Scientist: The target is a bacterial SgcJ/EcaC family oxidoreductase: MPAHRPEECDQLLFKTIDTGDLDAALELYEPDAVFVVAPGQVVTGHAAIREVLRGMLAAGGVGNIEGVTSVVSTDGSVAFTRTKGSATHAGPDGKPVTVEFHSVEVVRKQPDGTWRIAIDDPSGMGLA

The starting nanobody, with both chains numbered sequentially, is: EVQLVESGGGLVQAGGSLRLSCVASGITLSSVMQAWYRQPPGNERDWVATILGDVTYYADSVKGRFTVSRDNAKNTLYLQMNSLEPEDTATYYCWDMLYEIWGQGTLVTVSS

This is the structural model for those sequences.
Amino acid sequence: MPAHRPEECDQLLFKTIDTGDLDAALELYEPDAVFVVAPGQVVTGHAAIREVLRGMLAAGGVGNIEGVTSVVSTDGSVAFTRTKGSATHAGPDGKPVTVEFHSVEVVRKQPDGTWRIAIDDPSGMGLA
Amino acid sequence: EVQLVESGGGLVQAGGSLRLSCVASGITLSSVMQAWYRQPPGNERDWVATILGDVTYYADSVKGRFTVSRDNAKNTLYLQMNSLEPEDTATYYCWDMLYEIWGQGTLVTVSS
């Protein structure tokens, strides 16, 4: 299920993770893609990213997209996307709590014209 | 209010052990991503360990000696530190990805 626009990388990623189709989710990443696992720390490649995605699925999934925007380079070869999402979790008292989150991805146009994620930062703001 | 509060730091001799705790309030530490960092005196904050779901990652300098874990029933993140060395002396911080917040830190001093 390839992405044909930068924003589709994030849209398909959320869908494939939450349905448990991790093979499809991994195909949205470049083979040597970088995933930020904490401020200043990364893992690289599909094997490491699969473990991250499995962990997210075990935690109840990634939640819902509220919106995705992109900024594309002038030659159309690279973009970053900003995803606003929400997830609902059980609070300390057992009542639902909904939390908004923001991610940033750098995505690149592939030789076949599809788009794949080169860098994934699920917190987007983790440098502060 | 959303807070992370570290505890369990103190003075320990080289070769000793400590367990740090990070208690979350105002949120549930679900199986989302959390990390431990440390800041040695006069230095930048260095990554120590990350937990995401049930998968863990460690800095090379602590691998095999430190273990990160989470107890969801107690809403607490732990860092078990064994075989401590003087180079582990630092203020240790916990971090939560979902709320993008840091704790206040707990000081660990390892003496020779």

Colleague: Every structure and effect here comes from a computer model's view of the interface, not from measurement.

Scientist: Round one puts valine in place of the binder's Thr28, leucine in place of Gly53 and methionine in place of Trp95. Thr28 hydrogen-bonds to the target backbone at Ala90 and Gly91, Gly53 grazes target Gly55, and Trp95 lies against target Ala38 and Pro39. Stronger, weaker or unchanged?

Colleague: Predicted weaker, with no reliable pose. Losing a hydroxyl or a broad ring could matter, but the mutations can't be separated. The starting design remains the reference.

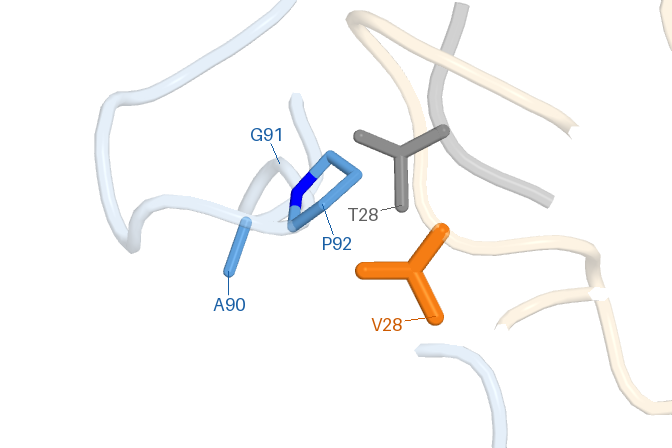
Valine in place of Thr28 near target Ala90, Gly91 and Pro92, with old side chains gray, new ones orange and target residues blue. Here and below, any dashes link polar atoms that lie close in one sampled model; the text counts only contacts that most of the models share.

Scientist: Take phenylalanine in place of Ile27, glutamate in place of Tyr57 and histidine in place of Leu98. Ile27 brushes target Pro92, Tyr57 contacts target Val43, and Leu98 meets target His89, Val99 and Phe101. Harmful or helpful?

Colleague: Harmful, the model predicts. The pose is uncertain, though a charge probably sits poorly beside Val43.

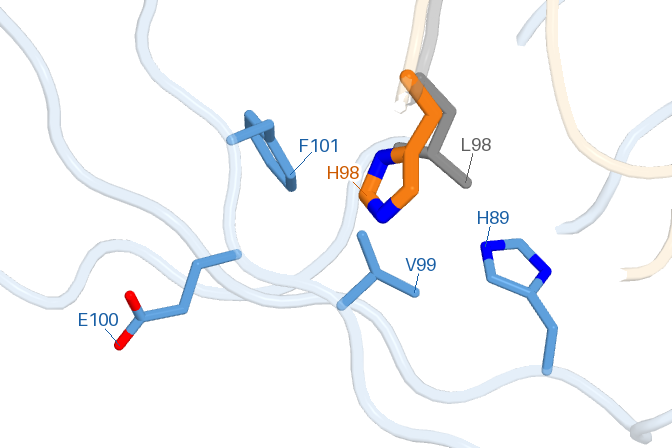
Histidine in place of Leu98, overlaid on the earlier pose, with target His89, Val99 and Phe101.

Scientist: Consider aspartate in place of Met33, histidine in place of Leu52 and asparagine in place of Gly53. Met33 touches target Val37, and Leu52 target Val52 and Gly55. Would dropping this variant mean missing a better binder?

Colleague: No, predicted binding declines. No dependable pose emerges; polar groups may suit these nonpolar partners badly.

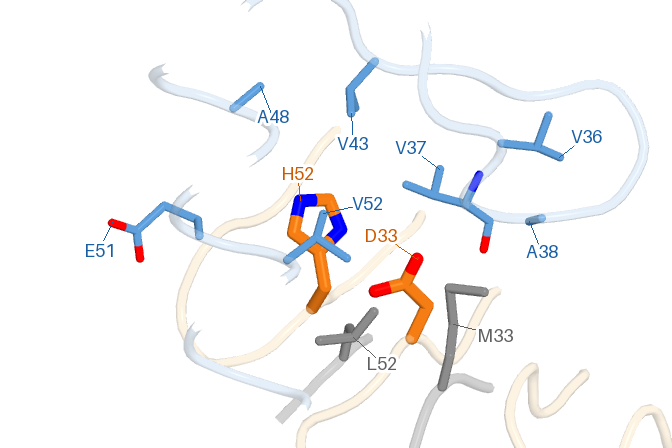
Histidine in place of Leu52 and aspartate in place of Met33, with target Val37 and Val52.

Scientist: At those same contacts, what is the impact of arginine in place of Leu52, tyrosine in place of Gly53 and tyrosine in place of Leu98?

Colleague: Strongly negative, by prediction. Crowding against the target's helix is plausible, but the pose is too uncertain to tell.

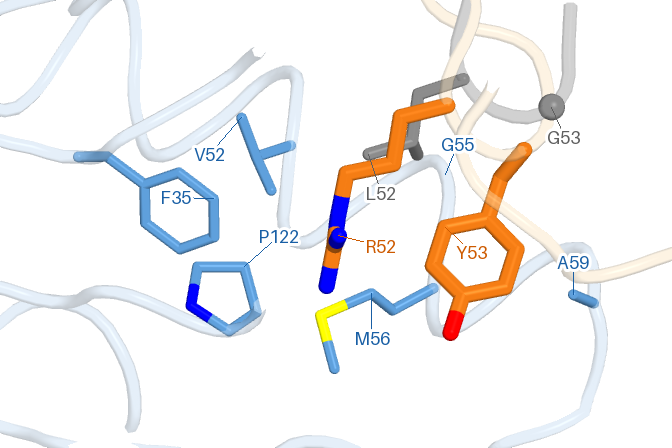
Arginine in place of Leu52 and tyrosine in place of Gly53, with target Val52, Gly55 and Met56.

Scientist: How would you sort tyrosine in place of Leu29, which has no steady contact, plus phenylalanine in place of Tyr57, beside target Val43?

Colleague: A much stronger predicted binder, and the new reference. Tyr29 reaches target His89, Phe57 nestles among target Val37, Val43 and Val52, and binder Thr50 gains a hydrogen bond to Val37's backbone. A ring without a hydroxyl probably suits that valine cluster, though either mutation could be responsible.

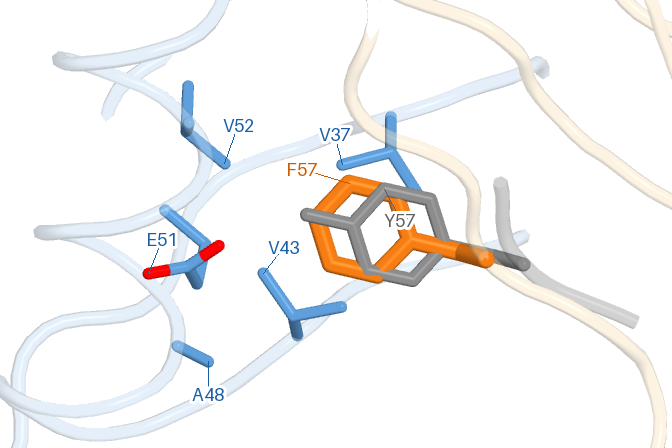
Phenylalanine in place of Tyr57, with target Val37, Val43 and Val52.

Scientist: Leu98 now rests on target Val99 and Phe101. Does glutamine in place of Leu98 help or harm?

Colleague: It is predicted to help, and joins the reference. Gln98 keeps Val99, while binder Val32 and Met97 take over Phe101. The flexible glutamine may let those neighbors settle closer.

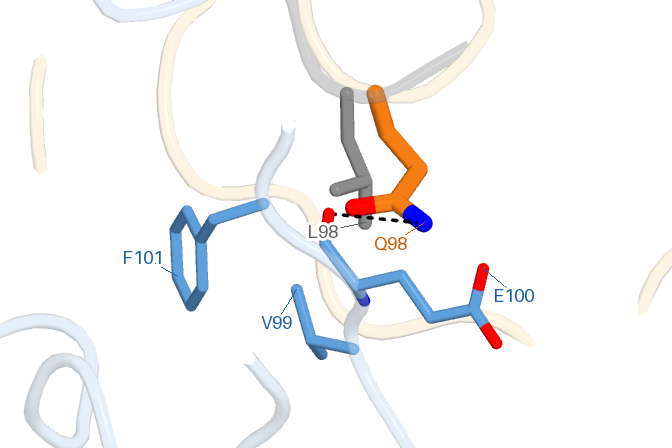
Glutamine in place of Leu98, with target Val99, Glu100 and Phe101.

Scientist: Met97 contacts target Phe101, Pro122 and Ser123. Would skipping asparagine in place of Met97 cost us a better binder?

Colleague: No, predicted binding is about the same, so methionine stays. Asn97 hydrogen-bonds to Ser123 and Pro122's backbone, perhaps just offsetting the lost packing.

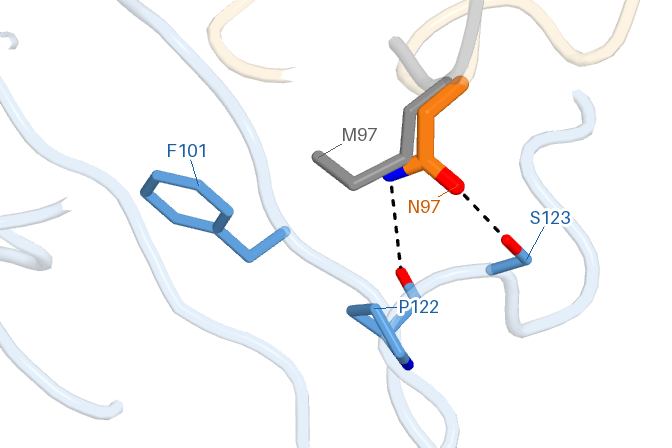
Asparagine in place of Met97, with target Phe101, Pro122 and Ser123.

Scientist: Leu52 covers target Val52, Gly55 and Met56, and Val55 touches target Glu51 and Gly55. What effect does glycine in place of Leu52 have, with threonine in place of Val55?

Colleague: A large negative one in the model. Thr55 hydrogen-bonds to target Arg54 and Glu51's backbone, but Gly52 only skims the helix, and binder Val32 and Met97 lose Phe101. The new bonds apparently can't replace that nonpolar contact.

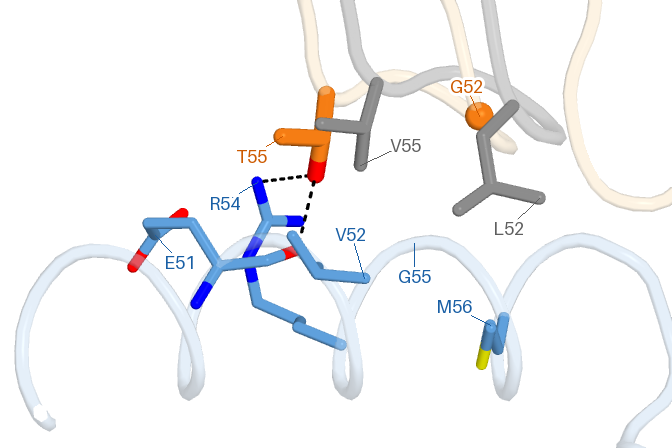
Threonine in place of Val55 and glycine in place of Leu52, with target Glu51, Arg54 and Met56.

Scientist: Try threonine in place of Ser30, glutamate in place of Leu52 and valine in place of Gln98. Ser30 hydrogen-bonds to target Ala90's backbone; the others sit on the helix and target Val99. Stronger, weaker or unchanged?

Colleague: Predicted weaker. Thr30 trades the bond for contact with target His89, Glu52 loses target Val52, and Val98 keeps Val99. The Phe101 contacts vanish again. Charge on the nonpolar helix face may contribute.

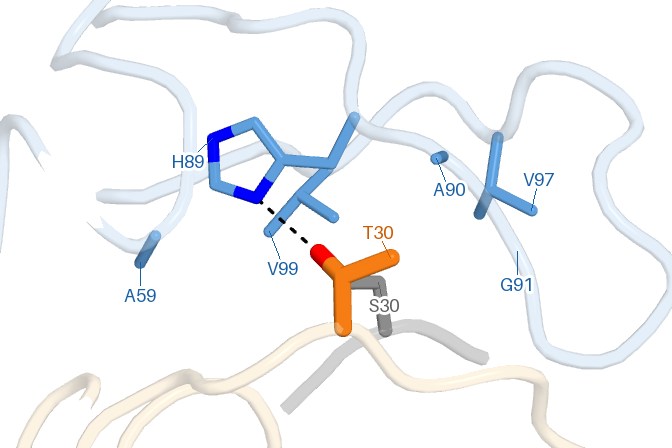
Threonine in place of Ser30, with target His89, Ala90 and Gly91.

Scientist: Tyr29 now only brushes target Pro92 and Val97, while Phe57 fills the valine cluster. Is phenylalanine in place of Tyr29, with glutamate in place of Phe57, harmful or helpful?

Colleague: Very harmful, as modelled. Neither holds a steady contact, the pose shifts, and binder Thr50 lets go of target Val37. Exchanging the ring for a charge is the likelier cause.

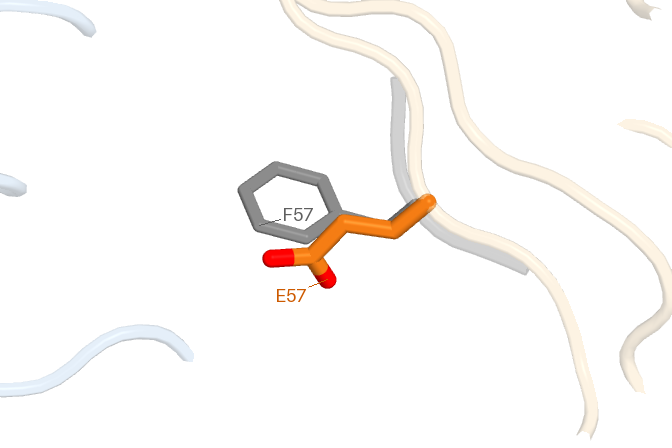
Glutamate in place of Phe57, with the old binder overlaid on the new pose and no target residue close enough to draw.

Scientist: Take leucine in place of Val32, isoleucine in place of Leu52 and alanine in place of Val55. Val32 touches target Phe101, and the others lie along the helix. Would leaving this out forfeit a better binder?

Colleague: Yes, predicted binding improves, and all three enter the reference. Leu32 reaches target Met56, Ile52 preserves leucine's contacts, and Ala55 and Phe57 meet target Glu51. Together they probably fit the helix more snugly.

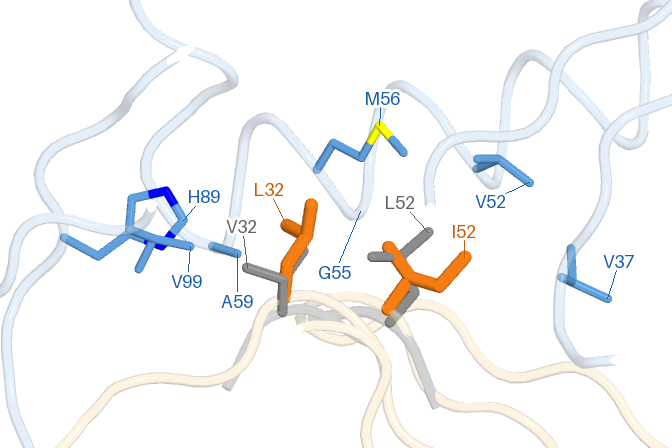
Isoleucine in place of Leu52 and leucine in place of Val32, with target Val52, Gly55 and Met56.

Scientist: Thr28 now leans on target Pro92. What does tyrosine in place of Thr28 do?

Colleague: Very little to predicted binding, so threonine stays. The ring finds only the same proline.

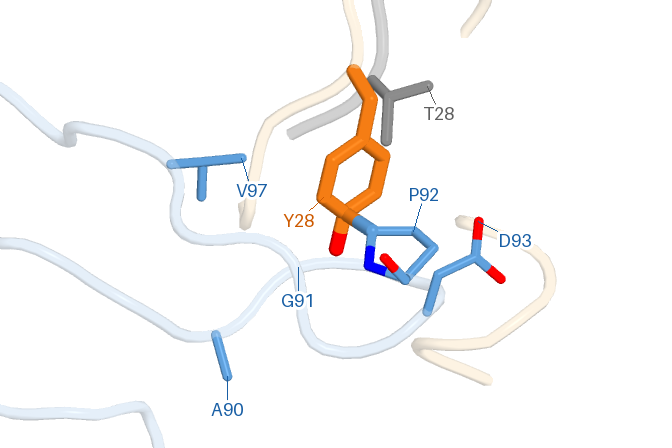
Tyrosine in place of Thr28, with target Gly91, Pro92 and Asp93.

Scientist: How do you sort asparagine in place of Thr28, leucine in place of Ser30 and glycine in place of Glu100? Besides that proline contact, Ser30 skims the target around His89, and Glu100 touches target Met125.

Colleague: No real predicted change, and the reference stands. Asn28 keeps Pro92, while Leu30 and Gly100 hold no steady contact, suggesting these positions are peripheral.

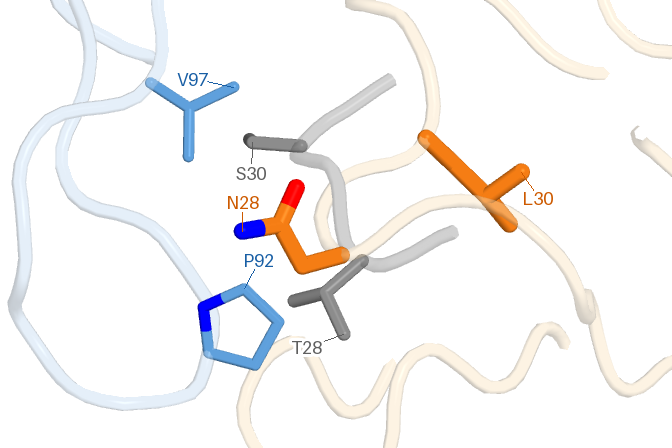
Leucine in place of Ser30 and asparagine in place of Thr28, with the old binder overlaid on the new pose, near target Pro92 and Val97.

Scientist: Consider aspartate in place of Tyr29, methionine in place of Thr50 and asparagine in place of Gly53. Tyr29 grazes target Pro92 and Val97, Thr50 bonds to target Val37's backbone, and Gly53 skims target Gly55 and Ala59. Helpful or harmful?

Colleague: Predicted to be very harmful, with no trustworthy pose. Methionine lacks threonine's hydroxyl, which is one possible cause.

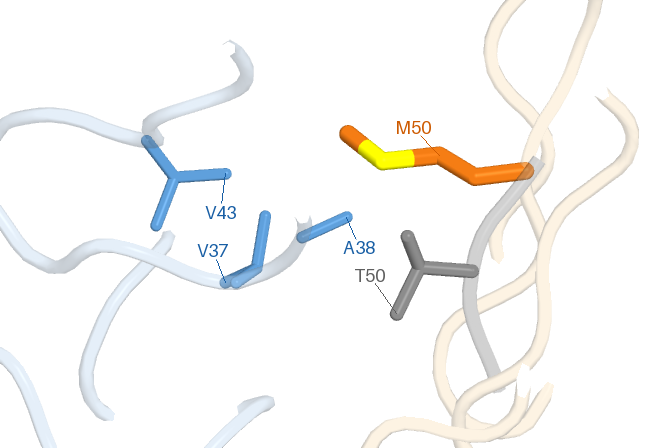
Methionine in place of Thr50, with target Val37, Ala38 and Val43.

Scientist: Ala35 lightly touches target Ala38. Is aspartate in place of Ala35 worth keeping?

Colleague: No, predicted binding falls. Asp35 presses against Ala38, and binder Thr50 loses both its bond and its packing with target Val37. A larger, charged group probably disturbs the fit along this strand.

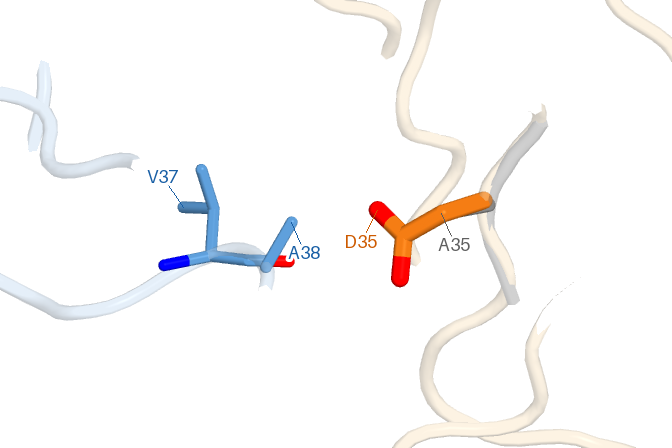
Aspartate in place of Ala35, with target Val37 and Ala38.

Scientist: What about glutamine in place of Met33, serine in place of Gly53 and valine in place of Met97? Met33 contacts target Val37, Gly53 skims the helix, and Met97 meets target Pro122 and Ser123.

Colleague: The predicted impact is strongly negative. Ser53 gains contact with target Gly55, Ala58 and Ala59, but Gln33 and Val97 hardly reach the target, and binder Leu32 leaves target Met56. Lost packing probably outweighs the gain.

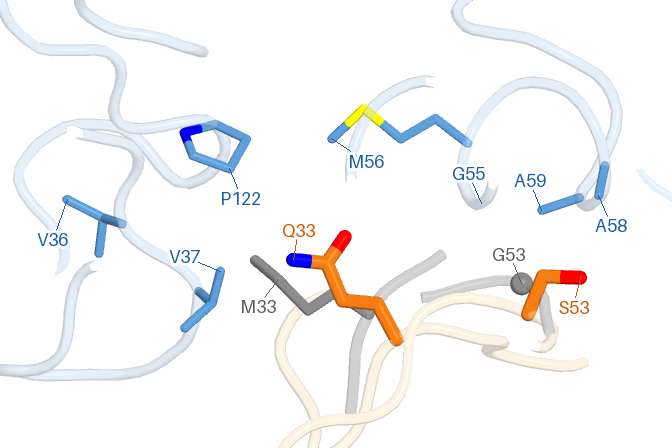
Serine in place of Gly53 and glutamine in place of Met33, with target Val37, Gly55 and Ala59.

Scientist: Take tryptophan in place of Asp54, arginine in place of Ala55 and asparagine in place of Phe57. Asp54 forms a salt bridge with target Arg54, Ala55 touches target Glu51, and Phe57 meets target Val43, Glu51 and Val52. Stronger, weaker or unchanged?

Colleague: Predicted far weaker, with no credible pose. Removing the salt bridge and the ring together may leave too little grip.

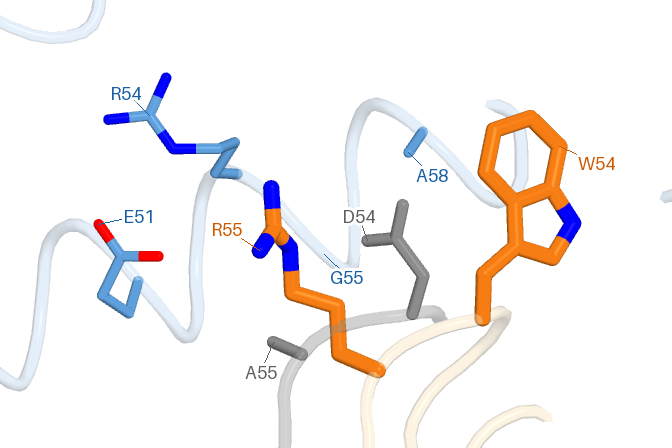
Arginine in place of Ala55 and tryptophan in place of Asp54, with target Glu51, Arg54 and Gly55.

Scientist: Which design comes out best?

Colleague: The round eleven reference, carrying Tyr29, Leu32, Ile52, Ala55, Phe57 and Gln98. Its interface is confidently modelled, and its predicted binding is far better than the starting design's: EVQLVESGGGLVQAGGSLRLSCVASGITYSSLMQAWYRQPPGNERDWVATIIGDATFYADSVKGRFTVSRDNAKNTLYLQMNSLEPEDTATYYCWDMQYEIWGQGTLVTVSS

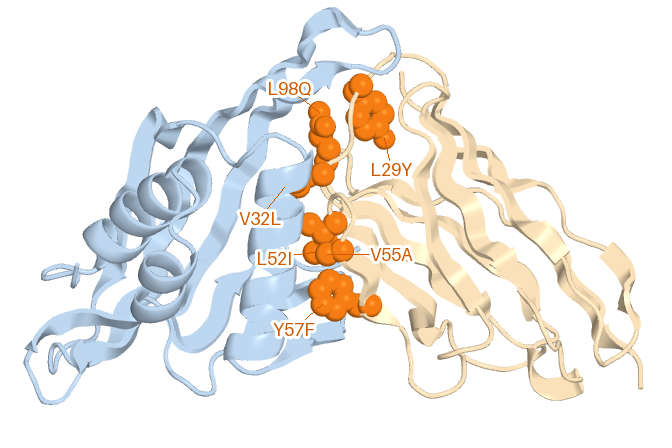
The final complex, with the target pale blue, the binder pale orange and the changed side chains as orange spheres.

Scientist: So what does this target want?

Colleague: The predictions favor nonpolar side chains on its helix and valine cluster: the binder's Phe57 against target Val43 and Val52, Ile52 and Leu32 against target Met56, Met33 against target Val37, and a small Ala55 beside target Glu51. The binder's Tyr37 and Trp95 cover target Pro39. Polar groups fit where they have partners, as with binder Thr50 at target Val37's backbone and Asp54 at target Arg54. Glutamine is favored over leucine at binder position 98, while 28, 30 and 100 seem tolerant.

The predictions argue against charge at binder positions 33, 35, 52 and 57, and against replacing Gly53. Of those warnings, only position 35 rests on a single mutation; the rest are inferred from combinations.